# Minibinder variants against a Streptosporangiaceae polyketide cyclase / dehydrase and lipid transport protein

Target sequence (possibly one domain of the protein): MGGREHHGTRALGALAEVAFGTASDLTRLDRWLPEGISAVPADGDAVTVRWRAGDREGETRCTVSVVPERLRLEWRAEGPAGASGWLEVGENGAGSSRVEVCLRTAGGGPGEETVDELLEQALRNLDREVGENFTAG

Starting binder, 84 residues: SKLERLRELRAMVEEAERNPGISEEAKVEILAGLMRLVGQPGKPEGLRRPFRLMRENQGLSPEAIVRILRRIFERVEREVRRQQ

Structure prediction before any mutation:
């Protein structure tokens, strides 16, 4: 194993299928990705992820696969600097769900020490975004 | 009553199973009704987007979407009956 694995989990206040619909909306990733990271759709099943850490910034293209029967999203970074991973939403009671995210990095690079905090921020943002989809009434 | 509403939603799911090509509006209505039974207010804008994205971005067939509605119905039915 040449890299580091990071894991996050969070209860969400929506049905699993609805929460996954929000999480898998590749056109709205910027609404919940953590500060310093944004993403836009690219050709096909890809997104371009832009990131900033201090004075450094970069771009990584990721291929995205959706496994809807499992409420699962997988991505694989193109190139050596990117992170690959998956997101899965499961049931957590009749009206709620739980998201789990796994992110694999090369390990030991700049910003590695902040990855867990960024995951936690992303999951808090996703929880907010899921809630906002319900409450405009 | 919640049990009466469950019967109505069961009928709507069963019709969707017989005719998966019913409108997206009809499917969203089923989902909104199910969410209200478990105490989650559903608004059309907030529900239509996740539904459309499941269909368009995830490649789900109309039949697969209806299977999802059936699963949600069964979870909601269990919760409502537990509360009785």
């Amino acid at each position: 194993m040449g890299g580091r694995e990071h894991h996050g989990t969070r209860a969400l206040g929506a049905l699993a299928e609805v929460a996954f619909g929000t999480a898998s909306d590749l056109t709205r990733l910027d609404r919940w990705l953590p500060e310093g990271i944004s993403a836009v759709p690219a050709d096909g099943d890809a997104v371009t992820v832009r990131w900033r850490a201090g004075d450094r910034e970069g771009e990584t293209r990721c291929t995205v696969s959706v496994v809807p029967e499992r409420l699962r999203l997988e991505w694989r970074a193109e190139g050596p600097a990117g992170a690959s991973g998956w997101l899965e939403v499961g049931e957590n009671g009749a009206g709620s769900s739980r998201v789990e995210v796994c992110l694999r990095t090369a390990g030991g690079g700049p910003g590695e020490e902040t990855v867990d905090e960024l995951l936690e921020q992303a999951l808090r943002n996703l929880d907010r975004e899921v809630g906002e989809n319900f409450t405009a009434g | 009553s919640k049990l009466e509403r469950l019967r109505e939603l069961r009928a709507m799911v069963e019709e969707a199973e017989r005719n998966p090509g019913i409108s997206e509006e009809a499917k969203v209505e089923i989902l909104a009704g199910l969410m209200r039974l478990v105490g989650q207010p559903g608004k059309p804008e907030g529900l239509r987007r996740p539904f459309r994205l499941m269909r368009e971005n995830q490649g789900l067939s109309p039949e697969a979407i209806v299977r999802i509605l059936r699963r949600i119905f069964e979870r909601v039915e269990r919760e409502v009956r537990r509360q009785q």

The site included a hydrophobic patch formed by the target's Leu15, Val18 and Phe134, the nearby Ala94–Gly95 loop, and the acidic Glu17, Asp25 and Glu91. Helix 2 of the starting binder and the loop after it lay against the patch and Gly95. Helix 3 ran past the target's Asp25 toward its Pro68, and helix 4 faced its Glu17 and Glu91.

All structures and outcomes here were computed, with each design judged by the score of its predicted interface and none by experiment. Each was built on and compared with the template, meaning the best design up to that point.

## R49P

R49P left predicted binding about the same. In helix 3, the binder's Arg49 had formed a salt bridge with the target's Asp25 while lying against its like-charged Arg28. Proline only grazed Asp25. Giving up an attraction together with a repulsion may have evened out, and the starting design remained the template.

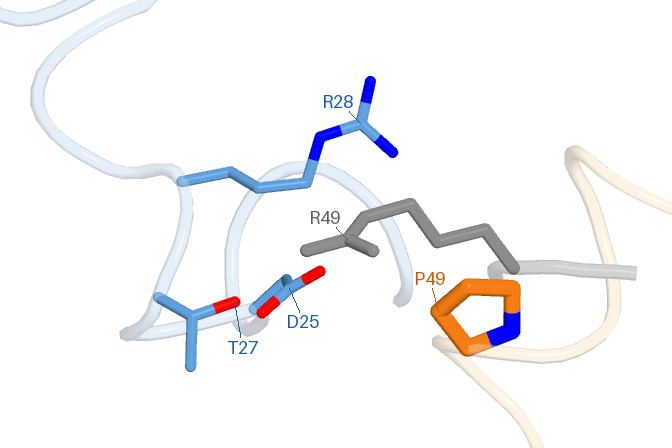
R49P beside target Asp25, Thr27 and Arg28, with the old side chain gray, the new one orange and target residues blue. Each close-up shows one of several predicted models, with close polar atoms joined by dashes; the text counts only contacts that most of the models share.

## L53Y

With L53Y the score was essentially unchanged, and the replacement was not kept. The binder's Leu53, in helix 3, had rested on target Asp25. Tyrosine preserved that contact and reached target Ser24, hydrogen bonding to its backbone. The binder's Gln58 meanwhile left target Phe20 and Pro68, which may have offset the gain.

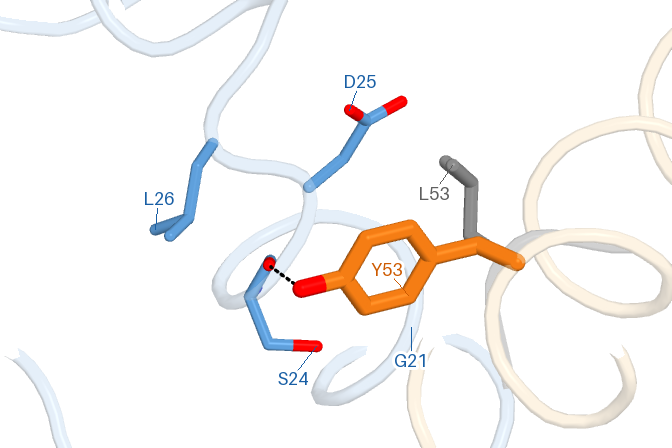
L53Y with target Gly21, Ser24, Asp25 and Leu26.

## M35L/L53S

M35L/L53S was far inferior by the score. In the template, Met35 of helix 2 had packed against target Leu15 and Phe134, and Leu53 against target Asp25. The new design could not be placed reliably on the target. Both side chains became shorter, so lost packing was a plausible cause, but neither replacement could be singled out.

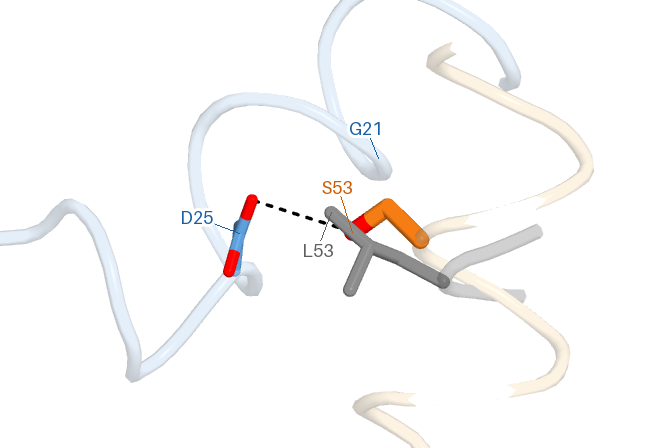
L53S with target Gly21 and Asp25.

## G42P

Predicted binding was much stronger with G42P, and this design became the template. Gly42, in the binder's loop after helix 2, had made no lasting contact, and proline only brushed target Asn133, Phe134 and Thr135. Packing around the hydrophobic patch shifted, with gains and losses, so contacts alone explained little. Glycine allows many backbone conformations and proline few, and the replacement may have held the loop in a shape that suited the target.

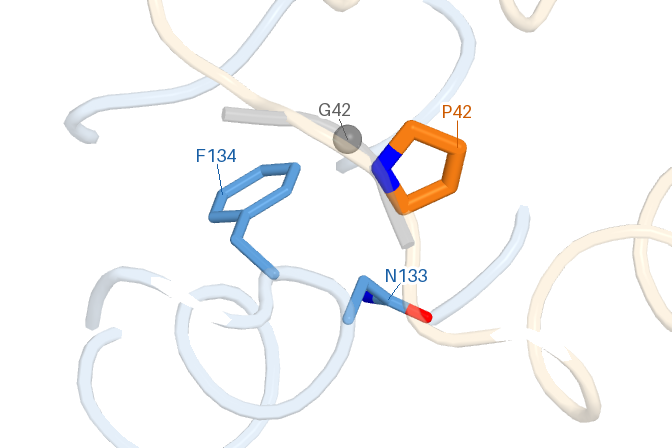
G42P next to target Asn133 and Phe134.

## V38M/L60M

V38M/L60M was predicted to boost binding, and both replacements were carried forward. The binder's Val38, in helix 2, had touched target Leu15, Ala94 and Gly95, whereas methionine touched only Gly95. At binder loop position 60, methionine lay on target Pro68 as leucine had. The binder's Arg71 gained a hydrogen bond to the backbone of target Glu69. The benefit may have been indirect and could not be assigned to either methionine alone.

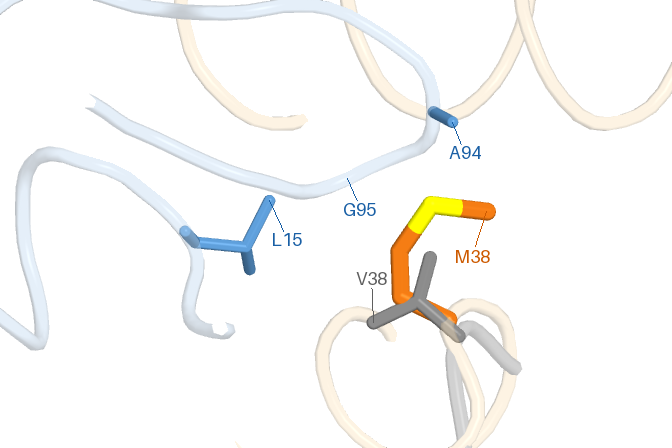
V38M with target Leu15, Ala94 and Gly95.

## I68K

I68K weakened predicted binding and was dropped. The template's Ile68, in helix 4, had only skimmed target Glu17, and lysine formed a salt bridge with it. However, the binder's Arg71 lost its own bridge to Glu17 and its bond to target Glu69, while the binder's Ile72 came off target Leu15. The added charge seemed to compete for a carboxylate that already had partners.

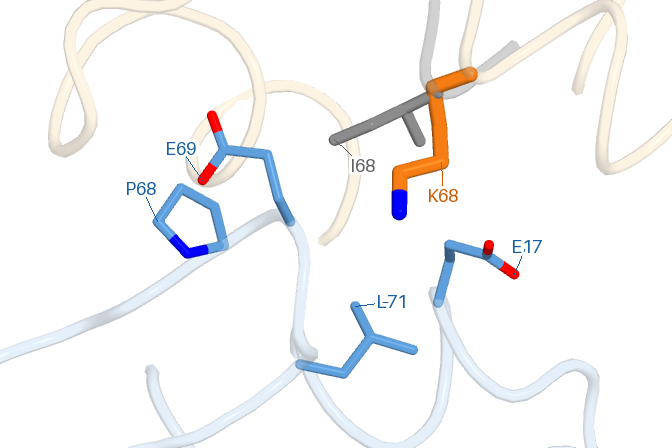
I68K among target Glu17, Pro68, Glu69 and Leu71.

## P41T

P41T was predicted to diminish binding greatly. The backbone of Pro41, in the binder's loop, had hydrogen bonded to that of target Thr135. Threonine kept this link and also bonded through its side chain. Its neighbours fared worse: Gln40 lost target Ala14 and Leu15, and Lys43 lost its salt bridge to target Glu132. The proline ring may have served to position these residues, and it stayed in the template.

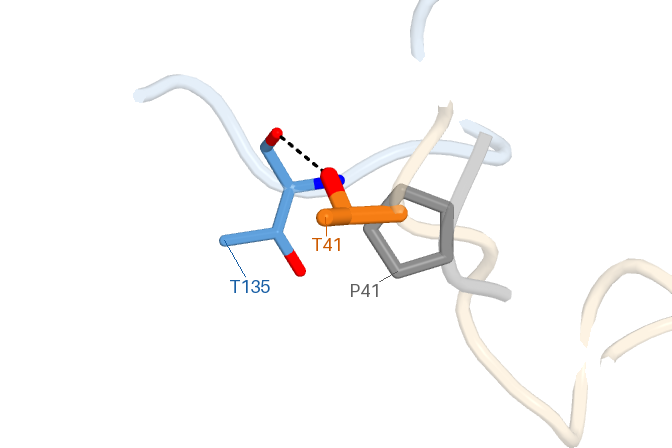
P41T beside target Thr135.

## L3M/Q40L

The L3M/Q40L design had much weaker predicted binding. Binder position 3, in helix 1, made no persistent contact with either side chain. The binder's loop residue Gln40 had packed against target Ala14 and Phe134 and hydrogen bonded to the backbones of target Leu15 and Gly95. Leucine, lacking a polar group, sat only loosely there, and Pro41's backbone bond moved from target Thr135 to Ala136. Q40L was the likelier cause, though it was not tested alone.

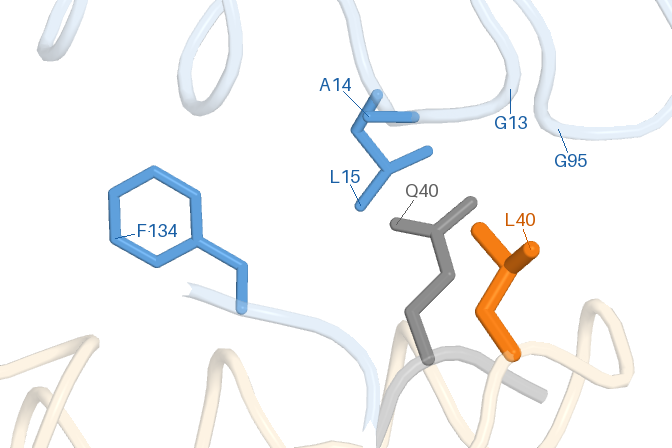
Q40L with target Gly13, Ala14, Leu15, Gly95 and Phe134.

## Q40H/R71Y

By the score, Q40H/R71Y was far inferior to the template. Histidine retained Gln40's bond to target Gly95 but exchanged the one to Leu15 for one to Gly13. On helix 4, tyrosine hydrogen bonded to target Glu91, giving up Arg71's salt bridge with target Glu17 and its bond to Glu69. The binder's Met60 also left target Pro68. Either replacement could have been costly, and this design did not separate them.

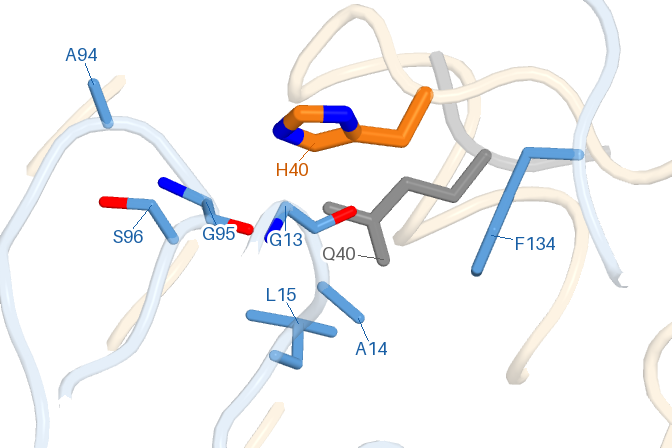
Q40H among target Gly13, Leu15, Gly95 and Phe134.

## K43R/I72E

K43R/I72E sharply diminished predicted binding. The template's loop residue Lys43 had lain along target Glu132 to Thr135, with backbone hydrogen bonds and a salt bridge to Glu132. Its Ile72, in helix 4, had packed against target Leu15 and Glu17. No trustworthy arrangement emerged for the new complex. Glutamate could have been repelled by Glu17, though the bulkier head of arginine might also have disturbed the loop.

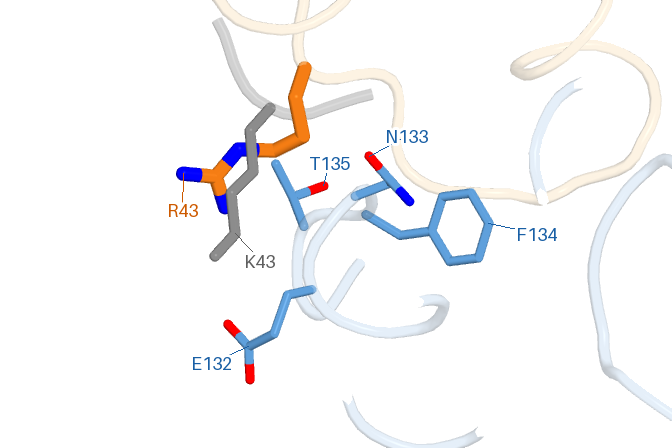
K43R laid onto the template's pose, with target Glu132, Asn133, Phe134 and Thr135.

## P41M

With P41M, predicted binding was far weaker. Methionine maintained the backbone pairing with target Thr135, yet the binder's Gln40 again lost target Ala14 and Leu15, and its Lys43 lost the bridge to target Glu132. A hydrophobic side chain thus caused the same losses as polar threonine, suggesting that the missing ring mattered more than what replaced it.

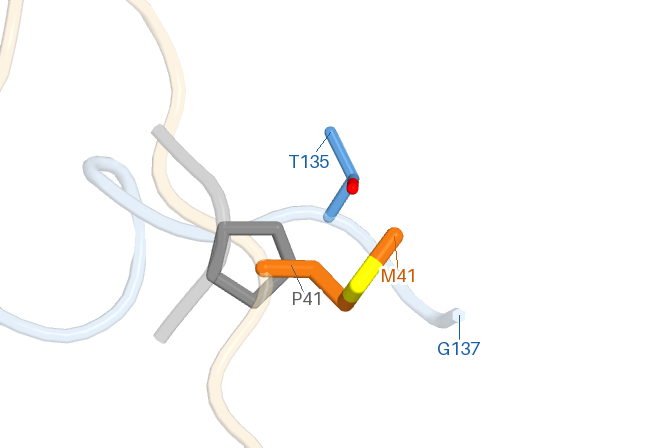
P41M with target Thr135 and Gly137.

## N57Q

N57Q was superior by the score and joined the template. The binder's Asn57, in helix 3, had had no stable partner on the target. Glutamine hydrogen bonded to the backbone of target Ser24, and the binder's Arg49 gained a bond to target Thr27. The extra methylene probably let the same amide group reach a backbone that had been just too distant.

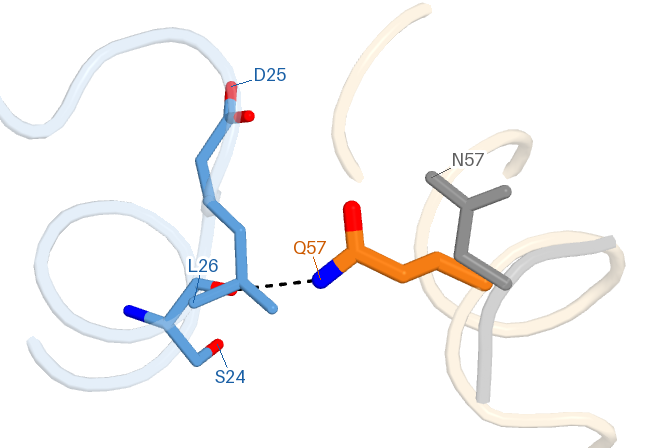
N57Q near target Ser24, Asp25 and Leu26.

## P41Y/I72K

P41Y/I72K was predicted to weaken binding severely. Tyrosine kept the backbone bonds to target Thr135 and added packing on Gly137. Lysine kept Ile72's contacts with target Leu15 and Glu17 and added salt bridges to Glu17 and Glu91. Against these gains, the binder's Gln40 lost target Ala14 and Leu15, and its Arg49 lost target Thr27. The Gln40 losses echoed the earlier Pro41 replacements, but the lysine's own effect remained unknown.

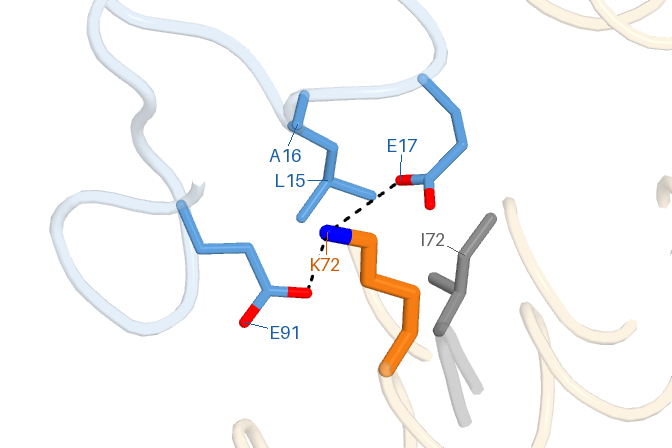
I72K with target Leu15, Ala16, Glu17 and Glu91.

## P41S

The score ranked P41S inferior to the template. Serine bonded to target Thr135 through its backbone just as proline had, but the binder's Gln40 once more parted from target Ala14 and Leu15. That even a small residue did this argued against crowding as the sole cause and supported a role for proline in shaping the loop.

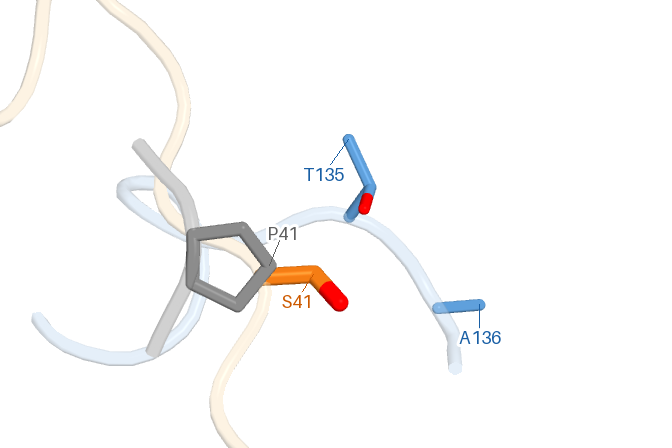
P41S beside target Thr135 and Ala136.

## Q40I

Q40I gave weaker predicted binding. Isoleucine packed against target Ala14 and Gly95, but its side chain could not reproduce glutamine's hydrogen bonds to the Leu15 and Gly95 backbones. The loop's backbone pairing also slid along the target, with binder Pro41 moving from Thr135 to Ala136 and binder Lys43 from Asn133 to Phe134. Glutamine's amide apparently helped keep the loop in register.

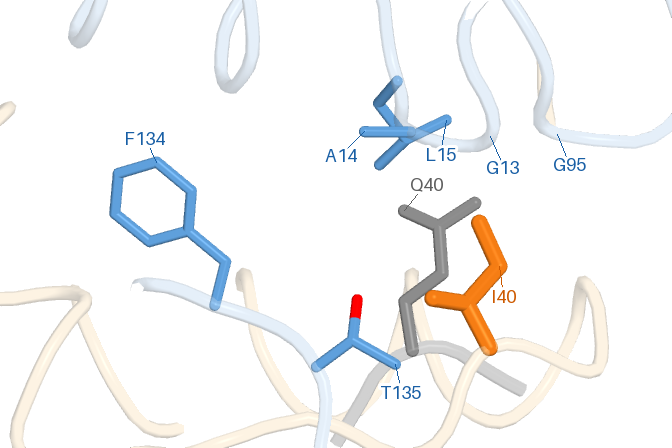
Q40I with target Ala14, Leu15, Gly95, Phe134 and Thr135.

## K43N

K43N was predicted to diminish binding. The binder's Lys43 had reached target Glu132, packing against it and bonding to its backbone. Asparagine still touched target Phe134 and Thr135 and bonded to Asn133, but no longer met Glu132. Its backbone pairing moved to target Phe134, and that of binder Pro41 to target Ala136. The shorter side chain seemed to permit the same slip as Q40I.

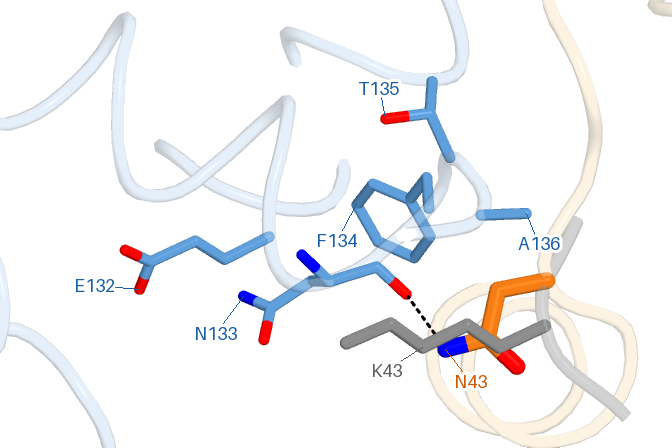
K43N along target Glu132 to Ala136.

## I72S

Predicted binding became much weaker with I72S. The binder's Ile72 had rested against target Leu15 and Glu17. Serine touched and hydrogen bonded to Glu17 but did not reach Leu15, and the binder's Arg71 lost its salt bridge to Glu17. The new polar bond was probably poor compensation for the lost hydrophobic packing and charge pairing.

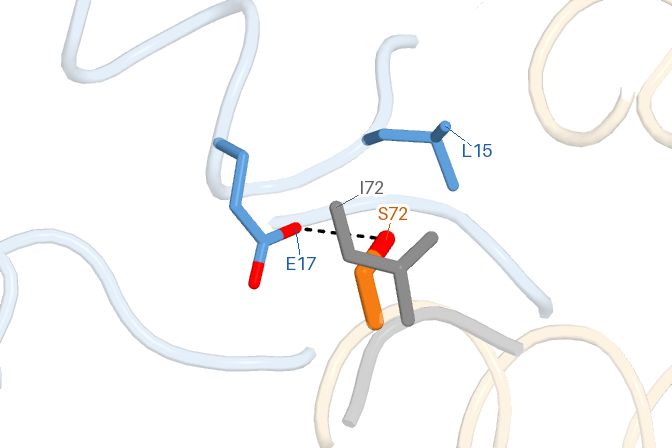
I72S next to target Leu15 and Glu17.

## Q40H

Q40H on its own was far inferior by the score, leaving the template unchanged. Histidine hydrogen bonded to the backbones of target Gly13, Ala94 and Gly95, but lacked glutamine's bond to Leu15 and its packing on Ala14 and Phe134. The binder's Arg71 also lost its bond to target Glu69. Every replacement tried at position 40 forfeited the Leu15 bond, suggesting that glutamine's particular geometry mattered more than polarity alone.

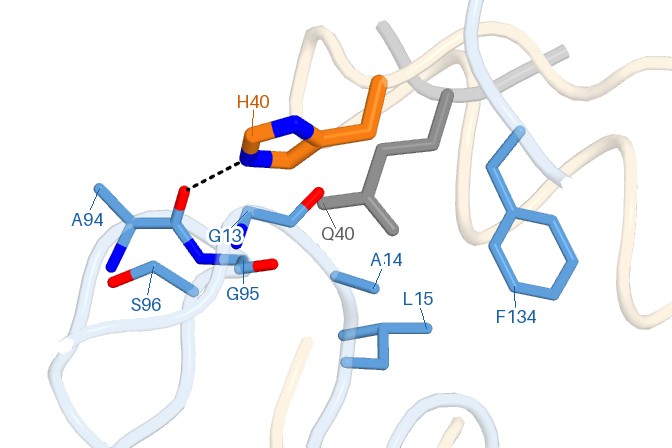
Q40H with target Gly13, Ala14, Leu15, Ala94, Gly95 and Phe134.

## V38M/G42P/N57Q/L60M

The best design overall carried V38M/G42P/N57Q/L60M. Its interface was modelled with confidence, and its predicted binding was much stronger than that of the starting binder.

Its sequence: SKLERLRELRAMVEEAERNPGISEEAKVEILAGLMRLMGQPPKPEGLRRPFRLMREQQGMSPEAIVRILRRIFERVEREVRRQQ

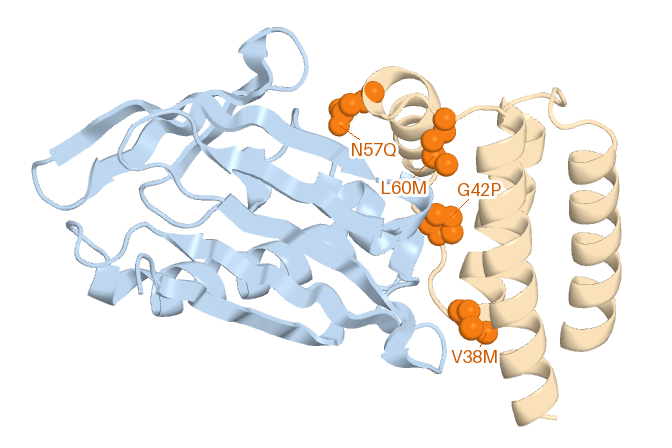
The whole complex, with the target pale blue, the binder pale orange and the side chains that differ from the start as orange spheres.

## What the predictions favored

The predictions favored a constrained binder loop at positions 40 to 43. This meant glutamine at 40 to link the backbones of target Leu15 and Gly95, prolines at 41 and 42, probably to fix the loop's shape, and a long lysine at 43 along target Glu132 to Thr135.

On helix 4, they favored hydrophobic Ile72 against target Leu15, flanked by Arg71 and Arg75 at the target's acidic Glu17 and Glu91, although neither arginine was varied alone. On helix 3, glutamine at 57 had the reach for target Ser24, while positions 49 and 53 tolerated proline and tyrosine respectively. Binder methionines at 35, 38 and 60 covered the hydrophobic patch, target Gly95 and target Pro68, but were only tested in paired replacements.

The changes to avoid were replacing Pro41, putting an aliphatic residue or histidine at 40, shortening 43 to asparagine or 72 to serine, and adding a competing lysine at 68. A new hydrogen bond or salt bridge tended not to improve predicted binding when established contacts nearby were lost.